# Mutating a minibinder against a GIY-YIG domain-containing protein

The target was a GIY-YIG domain-containing protein from Eubacteriales.

Target sequence: MCYTYIIRCKNNTLYTGYTTDIIRRMEEHKKGINSKYTRAKGFDKLEVFFESDSKSQAMKLEYYIKKLSKSKKIWIINNPEFFIDEVKDKFQISIGKINKS

Starting binder sequence: QPPVLTPEEEAEARRLARGMSLKELRQIATLYELGGPVPFASSLYRRVYYRLHRENGEGPAGRRAVRRQQRRMAELVEEEIRRKEREQQ

This is the structural model for those sequences.
Amino acid sequence: MCYTYIIRCKNNTLYTGYTTDIIRRMEEHKKGINSKYTRAKGFDKLEVFFESDSKSQAMKLEYYIKKLSKSKKIWIINNPEFFIDEVKDKFQISIGKINKS
Amino acid sequence: QPPVLTPEEEAEARRLARGMSLKELRQIATLYELGGPVPFASSLYRRVYYRLHRENGEGPAGRRAVRRQQRRMAELVEEEIRRKEREQQ
């Protein structure tokens, strides 16, 4: 499984990324490892993550979200299932989970 | 204050958590501590999500209700972790 995520930083900015291991990546962000952005801005919390069956979909979704306004990213954070329905013609994704269905 | 999950939804969440390993449950608890959604019951989560929005609207009240669902599911995960740990004694 591949994941696309949004985190909130301590300066209240949002960062979008992708990973194949959500727990490892969040621990890295918390420690400021392997991300200049969260090292500089401080990790606050994981706001939302989505899962897909392919790296290509996860990376394309990451790029799609990165280009959105902060206001739209906040809307996604607050309305993740509505967002999934909104983009279902472009992306085959679901709300993220740790284990297989 | 009324529970955010119905008794049927609570029972389903407990059954799903019961079927998970202690390792998986601890990973879920860690993710929730990092501020993430509780990610173990995608089908149940979706059904409760839409019910809560149907009952409370799409605005702040609905969003608060969904966050209460996440918190309650995290509590159920922690309860199951403690139950499994006691069984190992």

All structures and effects on binding described here came from computed models of the complex, and none was measured.

1. The first variant changed binder Phe40 to His and Glu58 to Phe, and computed binding went down sharply. Both were loop residues: Phe40 had grazed target Lys97, and Glu58 had rested against target Phe82. The variant could not be placed reliably on the target, and neither mutation could be singled out. The starting sequence remained the working design.

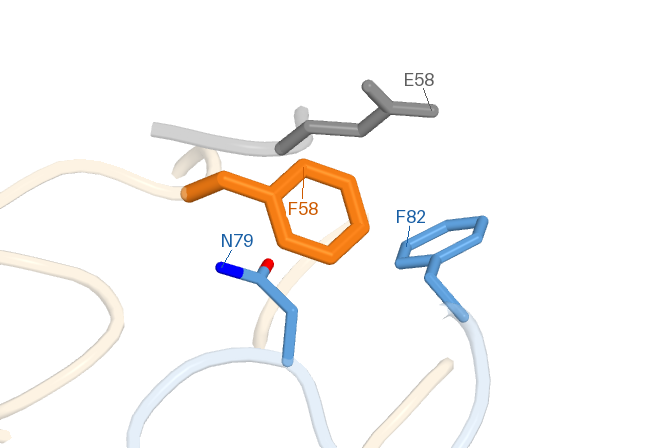
Binder Glu58 to Phe is shown near target Asn79 and Phe82, with the old side chain gray, the new one orange and target residues blue. These views use one predicted model apiece and draw its polar contacts as dashes; some don't hold up in repeat predictions, and the text doesn't count them.

2. On its own, Phe40 to Ser was predicted to be strongly deleterious. No dependable binding geometry emerged, which the loss of a marginal contact with target Lys97 hardly explained. The aromatic ring may instead have supported the shape of the binder's loop.

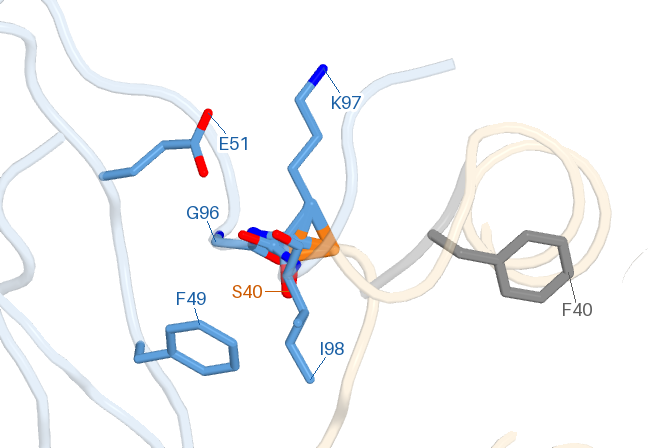
Binder Phe40 to Ser is shown with target Phe49, Glu51, Gly96, Lys97 and Ile98.

3. Changing Gln27 to Val in binder helix 2 lowered computed binding. The glutamine had lain against target Ile98, whereas the variant's placement was uncertain. Valine is more hydrophobic, but its short, β-branched side chain may have suited this helical site less well.

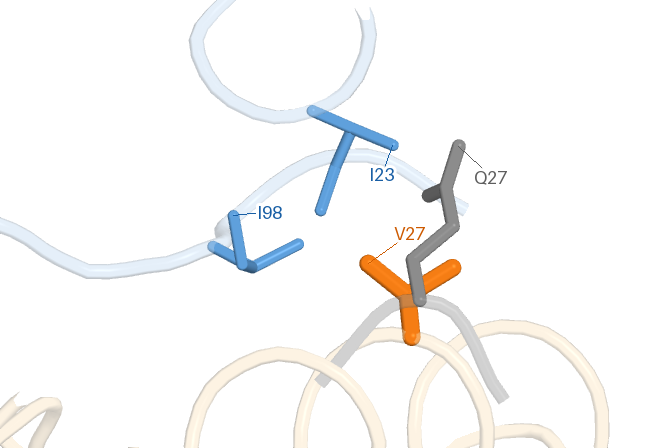
Binder Gln27 to Val is shown with target Ile23 and Ile98.

4. Two mutations in helix 2, Thr30 to Glu and Leu34 to Met, were together predicted to be beneficial. Met34 kept the leucine's backbone hydrogen bond to target Leu46 and added packing against target Met26. Thr30 had only brushed target Glu27, and Glu30 now put a like charge near it. Elsewhere, binder Gly19 gained a backbone hydrogen bond to target Lys100, and binder Gln27 reached target Ile23. The flexible methionine's packing may have outweighed some repulsion, but neither mutation was tested alone. Both entered the working design.

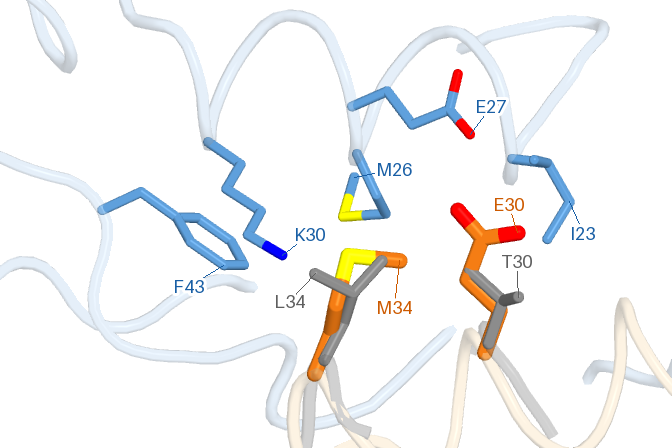
Binder Leu34 to Met and Thr30 to Glu are shown with target Ile23, Met26, Glu27, Lys30 and Phe43.

5. When Tyr50 to Arg was combined with Glu58 to Leu, computed binding fell steeply. From helix 3, Tyr50 had packed against target Glu81 and Phe82 and hydrogen-bonded to target Asp85 and the backbone of Glu81. Binder Glu58 had leaned on the same target phenylalanine. Altering both partners of that ring left no trustworthy model of the complex, and the pair was discarded.

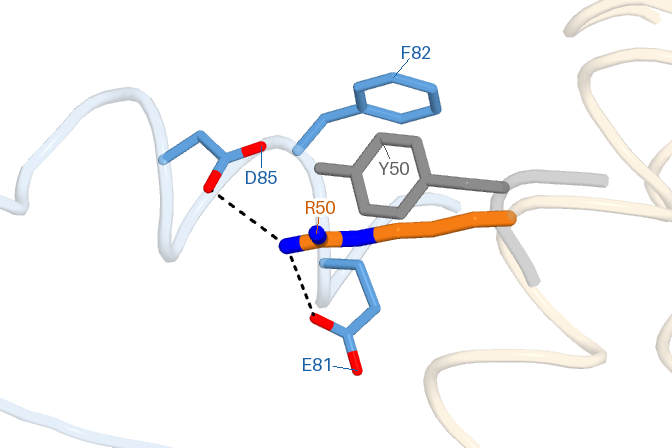
Binder Tyr50 to Arg is shown with target Glu81, Phe82 and Asp85.

6. The single mutation Tyr50 to Asn was predicted to be strongly deleterious, again without a settled placement. Asparagine can form hydrogen bonds, but it was probably too short to reach target Asp85 while covering target Glu81 and Phe82 as the tyrosine had.

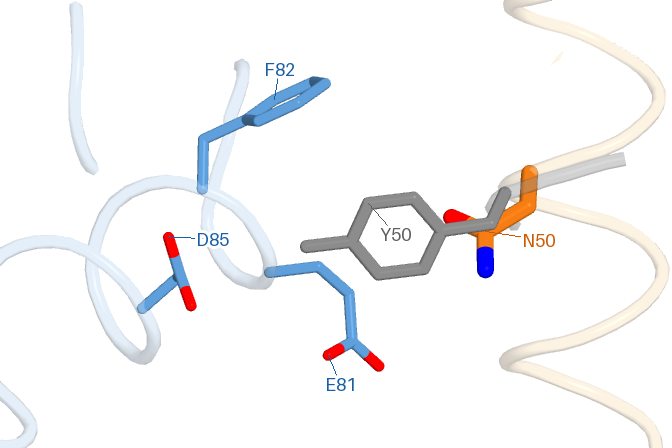
Binder Tyr50 to Asn is shown with target Glu81, Phe82 and Asp85.

7. With binder Tyr49 mutated to Phe, computed binding went up. This helix 3 ring stayed against target Pro80, Glu81 and Phe82 and now also met target Asn79. Separately, binder Pro37 replaced Val38 as a contact for the target's own Phe49. Removing the hydroxyl may have let the ring sit more closely or avoided the cost of burying a polar group. The mutation was carried forward.

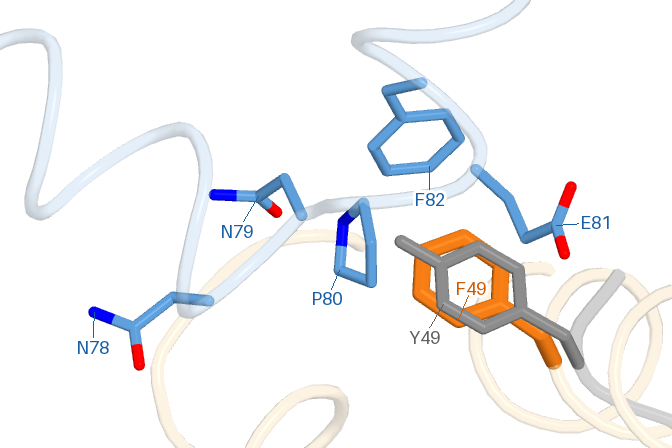
Binder Tyr49 to Phe is shown with target Asn78, Asn79, Pro80, Glu81 and Phe82.

8. Binder Phe49 to Ala sent computed binding far down. The ring had spanned target Asn79 through Phe82, and without it the complex could not be modelled with confidence. A methyl group presumably left too much of this surface uncovered, and phenylalanine was retained.

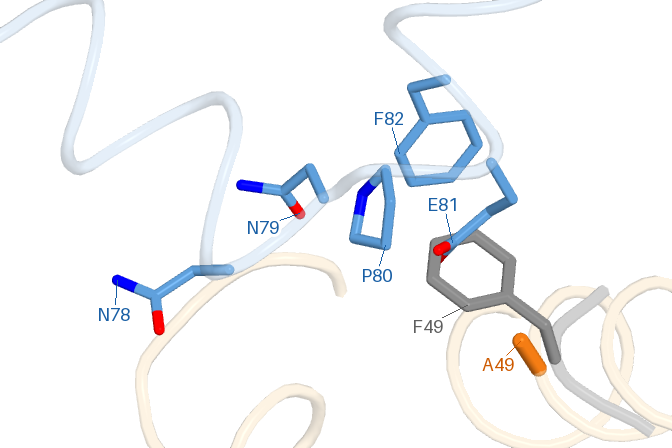
Binder Phe49 to Ala is shown with target Asn78 through Phe82.

9. The loop mutations Gly36 to Ser and Phe40 to Tyr were jointly predicted to be strongly deleterious. Gly36 had scarcely met target Leu46, whereas Ser36 formed a backbone hydrogen bond with it and packed against both it and target Phe49. Binder Pro37, however, lost that phenylalanine. Tyr40 kept a faint contact with target Lys97 but not Ile98. The contacts did not explain so large a drop, though either mutation might have strained the loop.

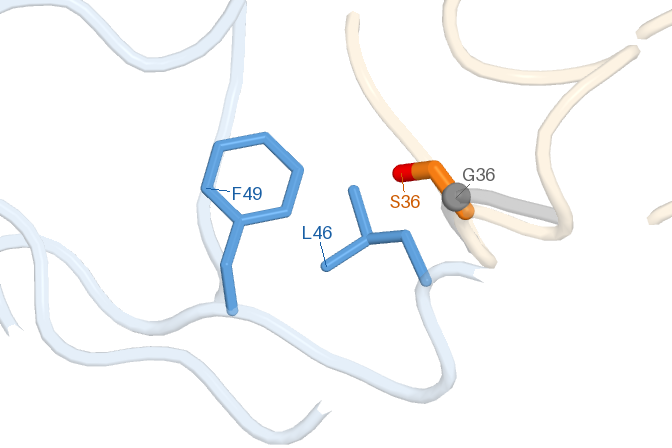
Binder Gly36 to Ser is shown with target Leu46 and Phe49.

10. Glu58 to Arg raised computed binding. Old and new loop residues both lay against target Phe82, so the contacts showed no clear cause. Arginine can stack its cationic group on an aromatic ring, and a positive charge may also have suited a region containing target Glu81 and Asp85. Arg58 joined the working design.

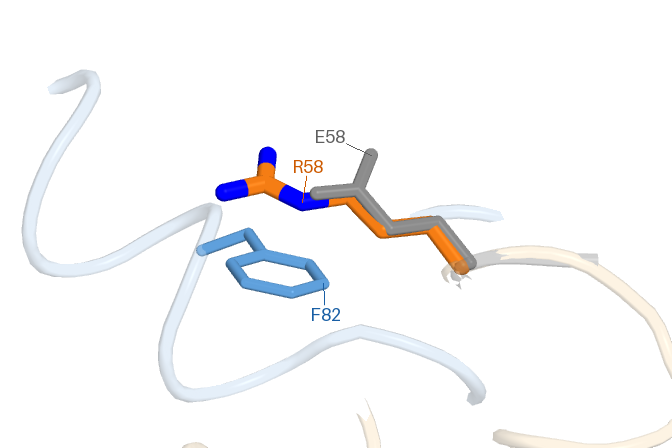
Binder Glu58 to Arg is shown with target Phe82.

11. In binder helix 3, Tyr45 to His together with Phe49 to Tyr greatly reduced computed binding. His45 preserved the packing against target Glu81 and Ile95 and added a hydrogen bond to that glutamate, while Tyr49 still covered target Asn79 through Phe82. These contacts did not account for the loss. Variant 7 suggested that the restored hydroxyl carried a cost, and the smaller, more polar histidine may have added to it.

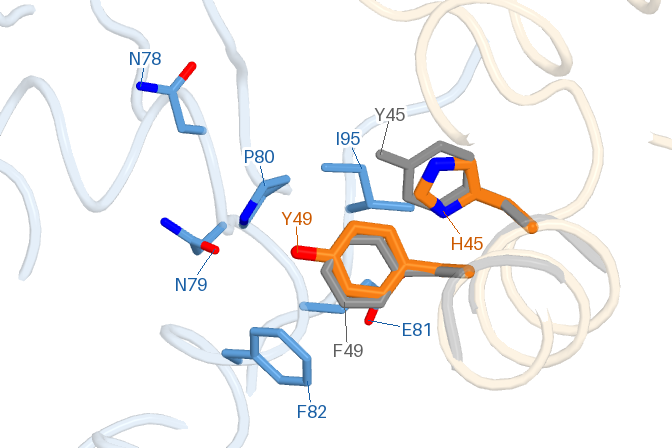
Binder Phe49 to Tyr and Tyr45 to His are shown with target Asn78 through Phe82 and Ile95.

12. Ser42 to Pro, in helix 3, was predicted to be deleterious. Serine had lightly touched target Glu81, Ile95 and Lys97, and proline packed more fully against the lysine. Binder Leu31 gained target Met26 and binder Val38 gained target Phe49, but binder Gly19, Glu24 and Leu31 lost their contacts with target Lys100, Ile98 and Phe49, respectively. The rigid proline may have shifted how the whole binder sat.

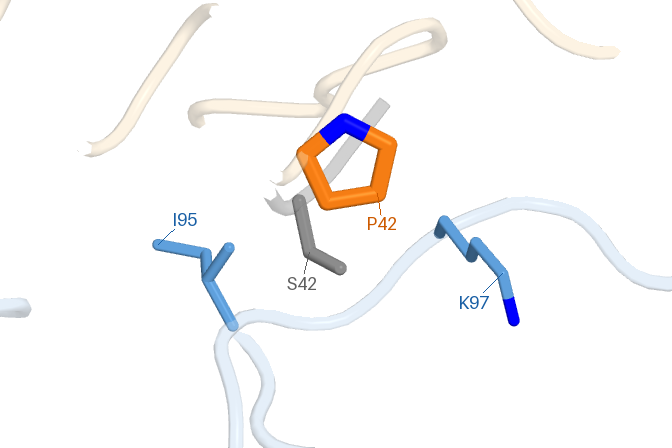
Binder Ser42 to Pro is shown with target Ile95 and Lys97.

13. After Arg58 was changed to Gly and Arg63 to Asn, computed binding went down. Gly58 had no lasting contact to replace the one with target Phe82, whereas Asn63 in helix 4 still met target Asn78. Lost packing at position 58 was a plausible cause, although each mutation also removed a positive charge.

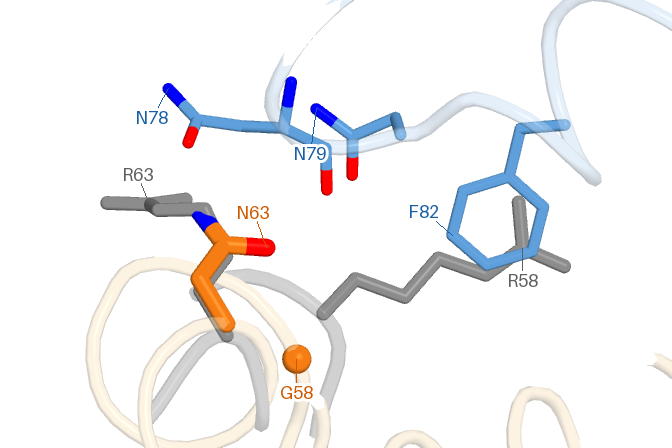
Binder Arg63 to Asn and Arg58 to Gly are shown with target Asn78, Asn79 and Phe82.

14. Pairing Glu30 to Asn with Val38 to Asn was predicted to be strongly deleterious. Asn30 turned the like-charge encounter with target Glu27 into a hydrogen bond, but gave up packing against target Ile23. In the loop, Asn38 still grazed target Gly96 and Lys97 but no longer target Phe49. Binder Glu24 and Gln27 also left target Ile98, and the bond from binder Gly19 to target Lys100 disappeared. Relieving one repulsion apparently did not repay these losses.

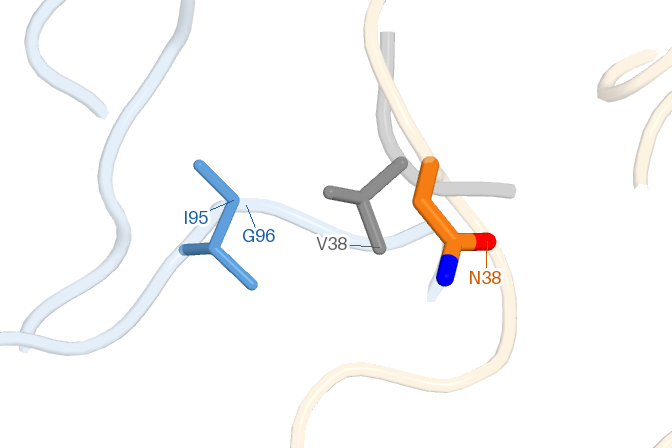
Binder Val38 to Asn is shown with target Ile95 and Gly96.

15. A variant carrying binder Gly19 to Arg and Phe49 to Lys had much lower computed binding and no reliable placement. Gly19, in helix 1, had hydrogen-bonded to target Lys100, and the ring had covered target Asn79 through Phe82. Given variant 8, losing the ring may have been enough, although arginine near the target lysine could also have contributed.

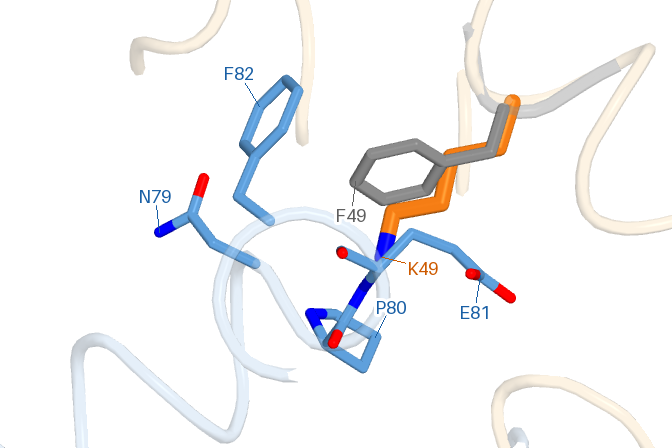
Binder Phe49 to Lys, laid onto the earlier design's pose, is shown with target Asn79 through Phe82.

16. Ala11 to Glu, in helix 1, was predicted to be neutral. Neither side chain made a persistent contact with the target. Binder Gly19 and Glu24 lost their contacts with target Lys100 and Ile98, respectively, which suggested that these were minor and could not alone explain the drops in other variants. The working design kept Ala11.

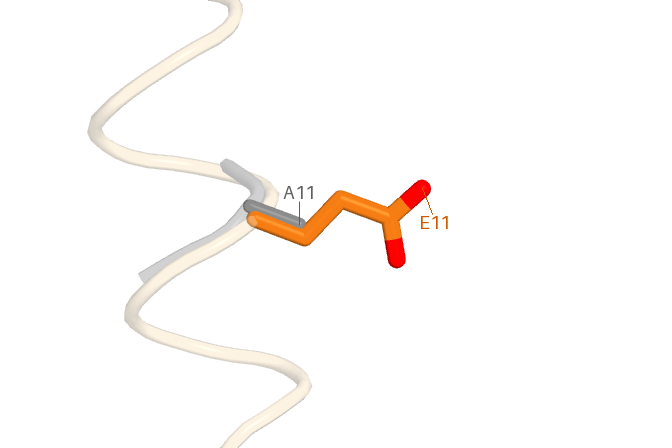
Binder Ala11 to Glu is shown, with no target residue close enough to draw.

17. Tyr50 to Arg, this time alone, brought computed binding down sharply. Arginine replaced the hydrogen bond to target Asp85 with a salt bridge, but the packing against target Glu81 and Phe82 was gone. Binder Arg46 also lost its salt bridges to target Glu81 and Asp85. The new arginine seemed to compete with this neighbor while failing to replace the aromatic surface.

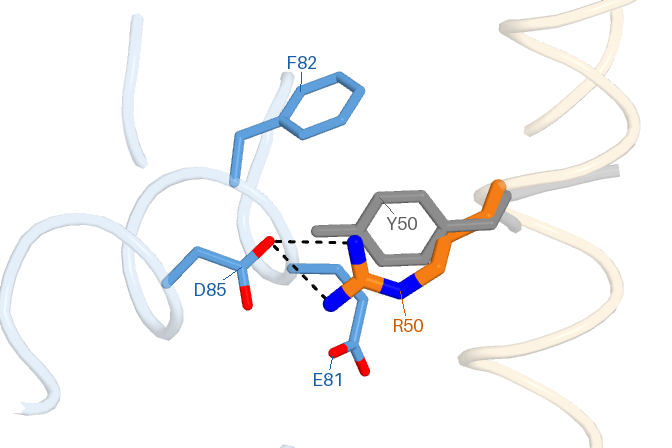
Binder Tyr50 to Arg is shown with target Glu81, Phe82 and Asp85.

18. For Gln27 to Ile, the prediction was strongly deleterious. Isoleucine met target Ile23 and Ile98 just as glutamine had, and binder Tyr50 gained a hydrogen bond to the backbone of target Glu81. However, binder Leu31 left target Phe49, and the two contacts lost in variant 16 disappeared again. Together with the valine result, this suggested that β-branching at position 27 disturbed helix 2 or its seating.

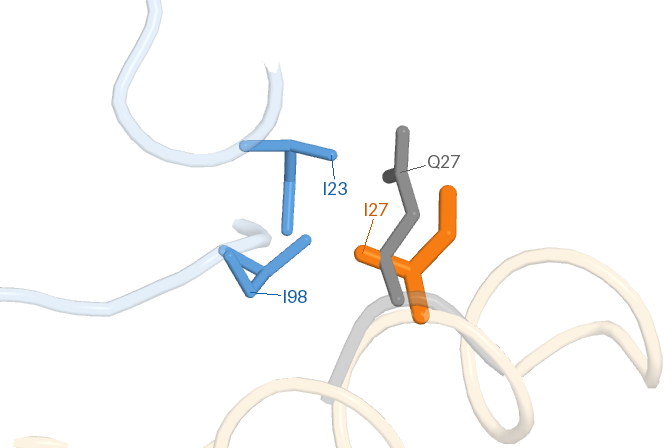
Binder Gln27 to Ile is shown with target Ile23 and Ile98.

19. Mutating Arg46 to Tyr and Arg58 to Ile caused a large fall in computed binding and left the complex poorly defined. Arg46, in helix 3, had formed salt bridges with target Glu81 and Asp85, and Arg58 had rested against target Phe82. Removing two positive charges beside an acidic patch was a likely reason, but their shares could not be separated.

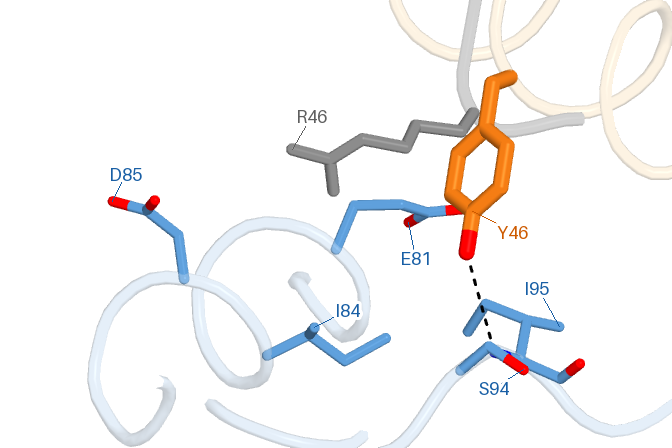
Binder Arg46 to Tyr is shown with target Glu81, Ile84, Asp85, Ser94 and Ile95.

The best design was variant 10, which combined Thr30 to Glu, Leu34 to Met, Tyr49 to Phe and Glu58 to Arg. Its interface was modelled with confidence, and its predicted binding was far better than that of the starting design.

Final binder sequence: QPPVLTPEEEAEARRLARGMSLKELRQIAELYEMGGPVPFASSLYRRVFYRLHRENGRGPAGRRAVRRQQRRMAELVEEEIRRKEREQQ

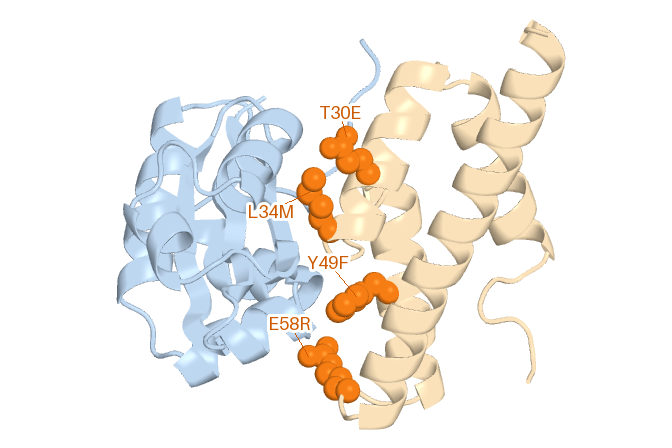
The final complex is shown with the target pale blue, the binder pale orange and the side chains that differ from the start as orange spheres.

The predictions favored a binder that covered two target surfaces. Around target Asn79 through Asp85, they favored aromatic rings flanked by positive charge: binder Phe49 for packing, Tyr50 for packing and hydrogen bonding, and Arg58 against target Phe82. Binder Tyr45 and the salt-bridging Arg46 also appeared worth keeping, although neither was mutated alone. On the more hydrophobic surface of target Ile23, Met26, Phe43, Phe49 and Ile98, helix 2 supplied nonpolar Ile28, Leu31 and Met34, supported by the long polar side chains of Gln27 and Glu30 and by a backbone hydrogen bond to target Leu46.

In the binder, the predictions argued against removing the rings at positions 49 and 50, placing β-branched residues at 27 or proline at 42, and replacing Phe40 despite its slight contact. They did not favor variants that gained a hydrogen bond or salt bridge while giving up established packing.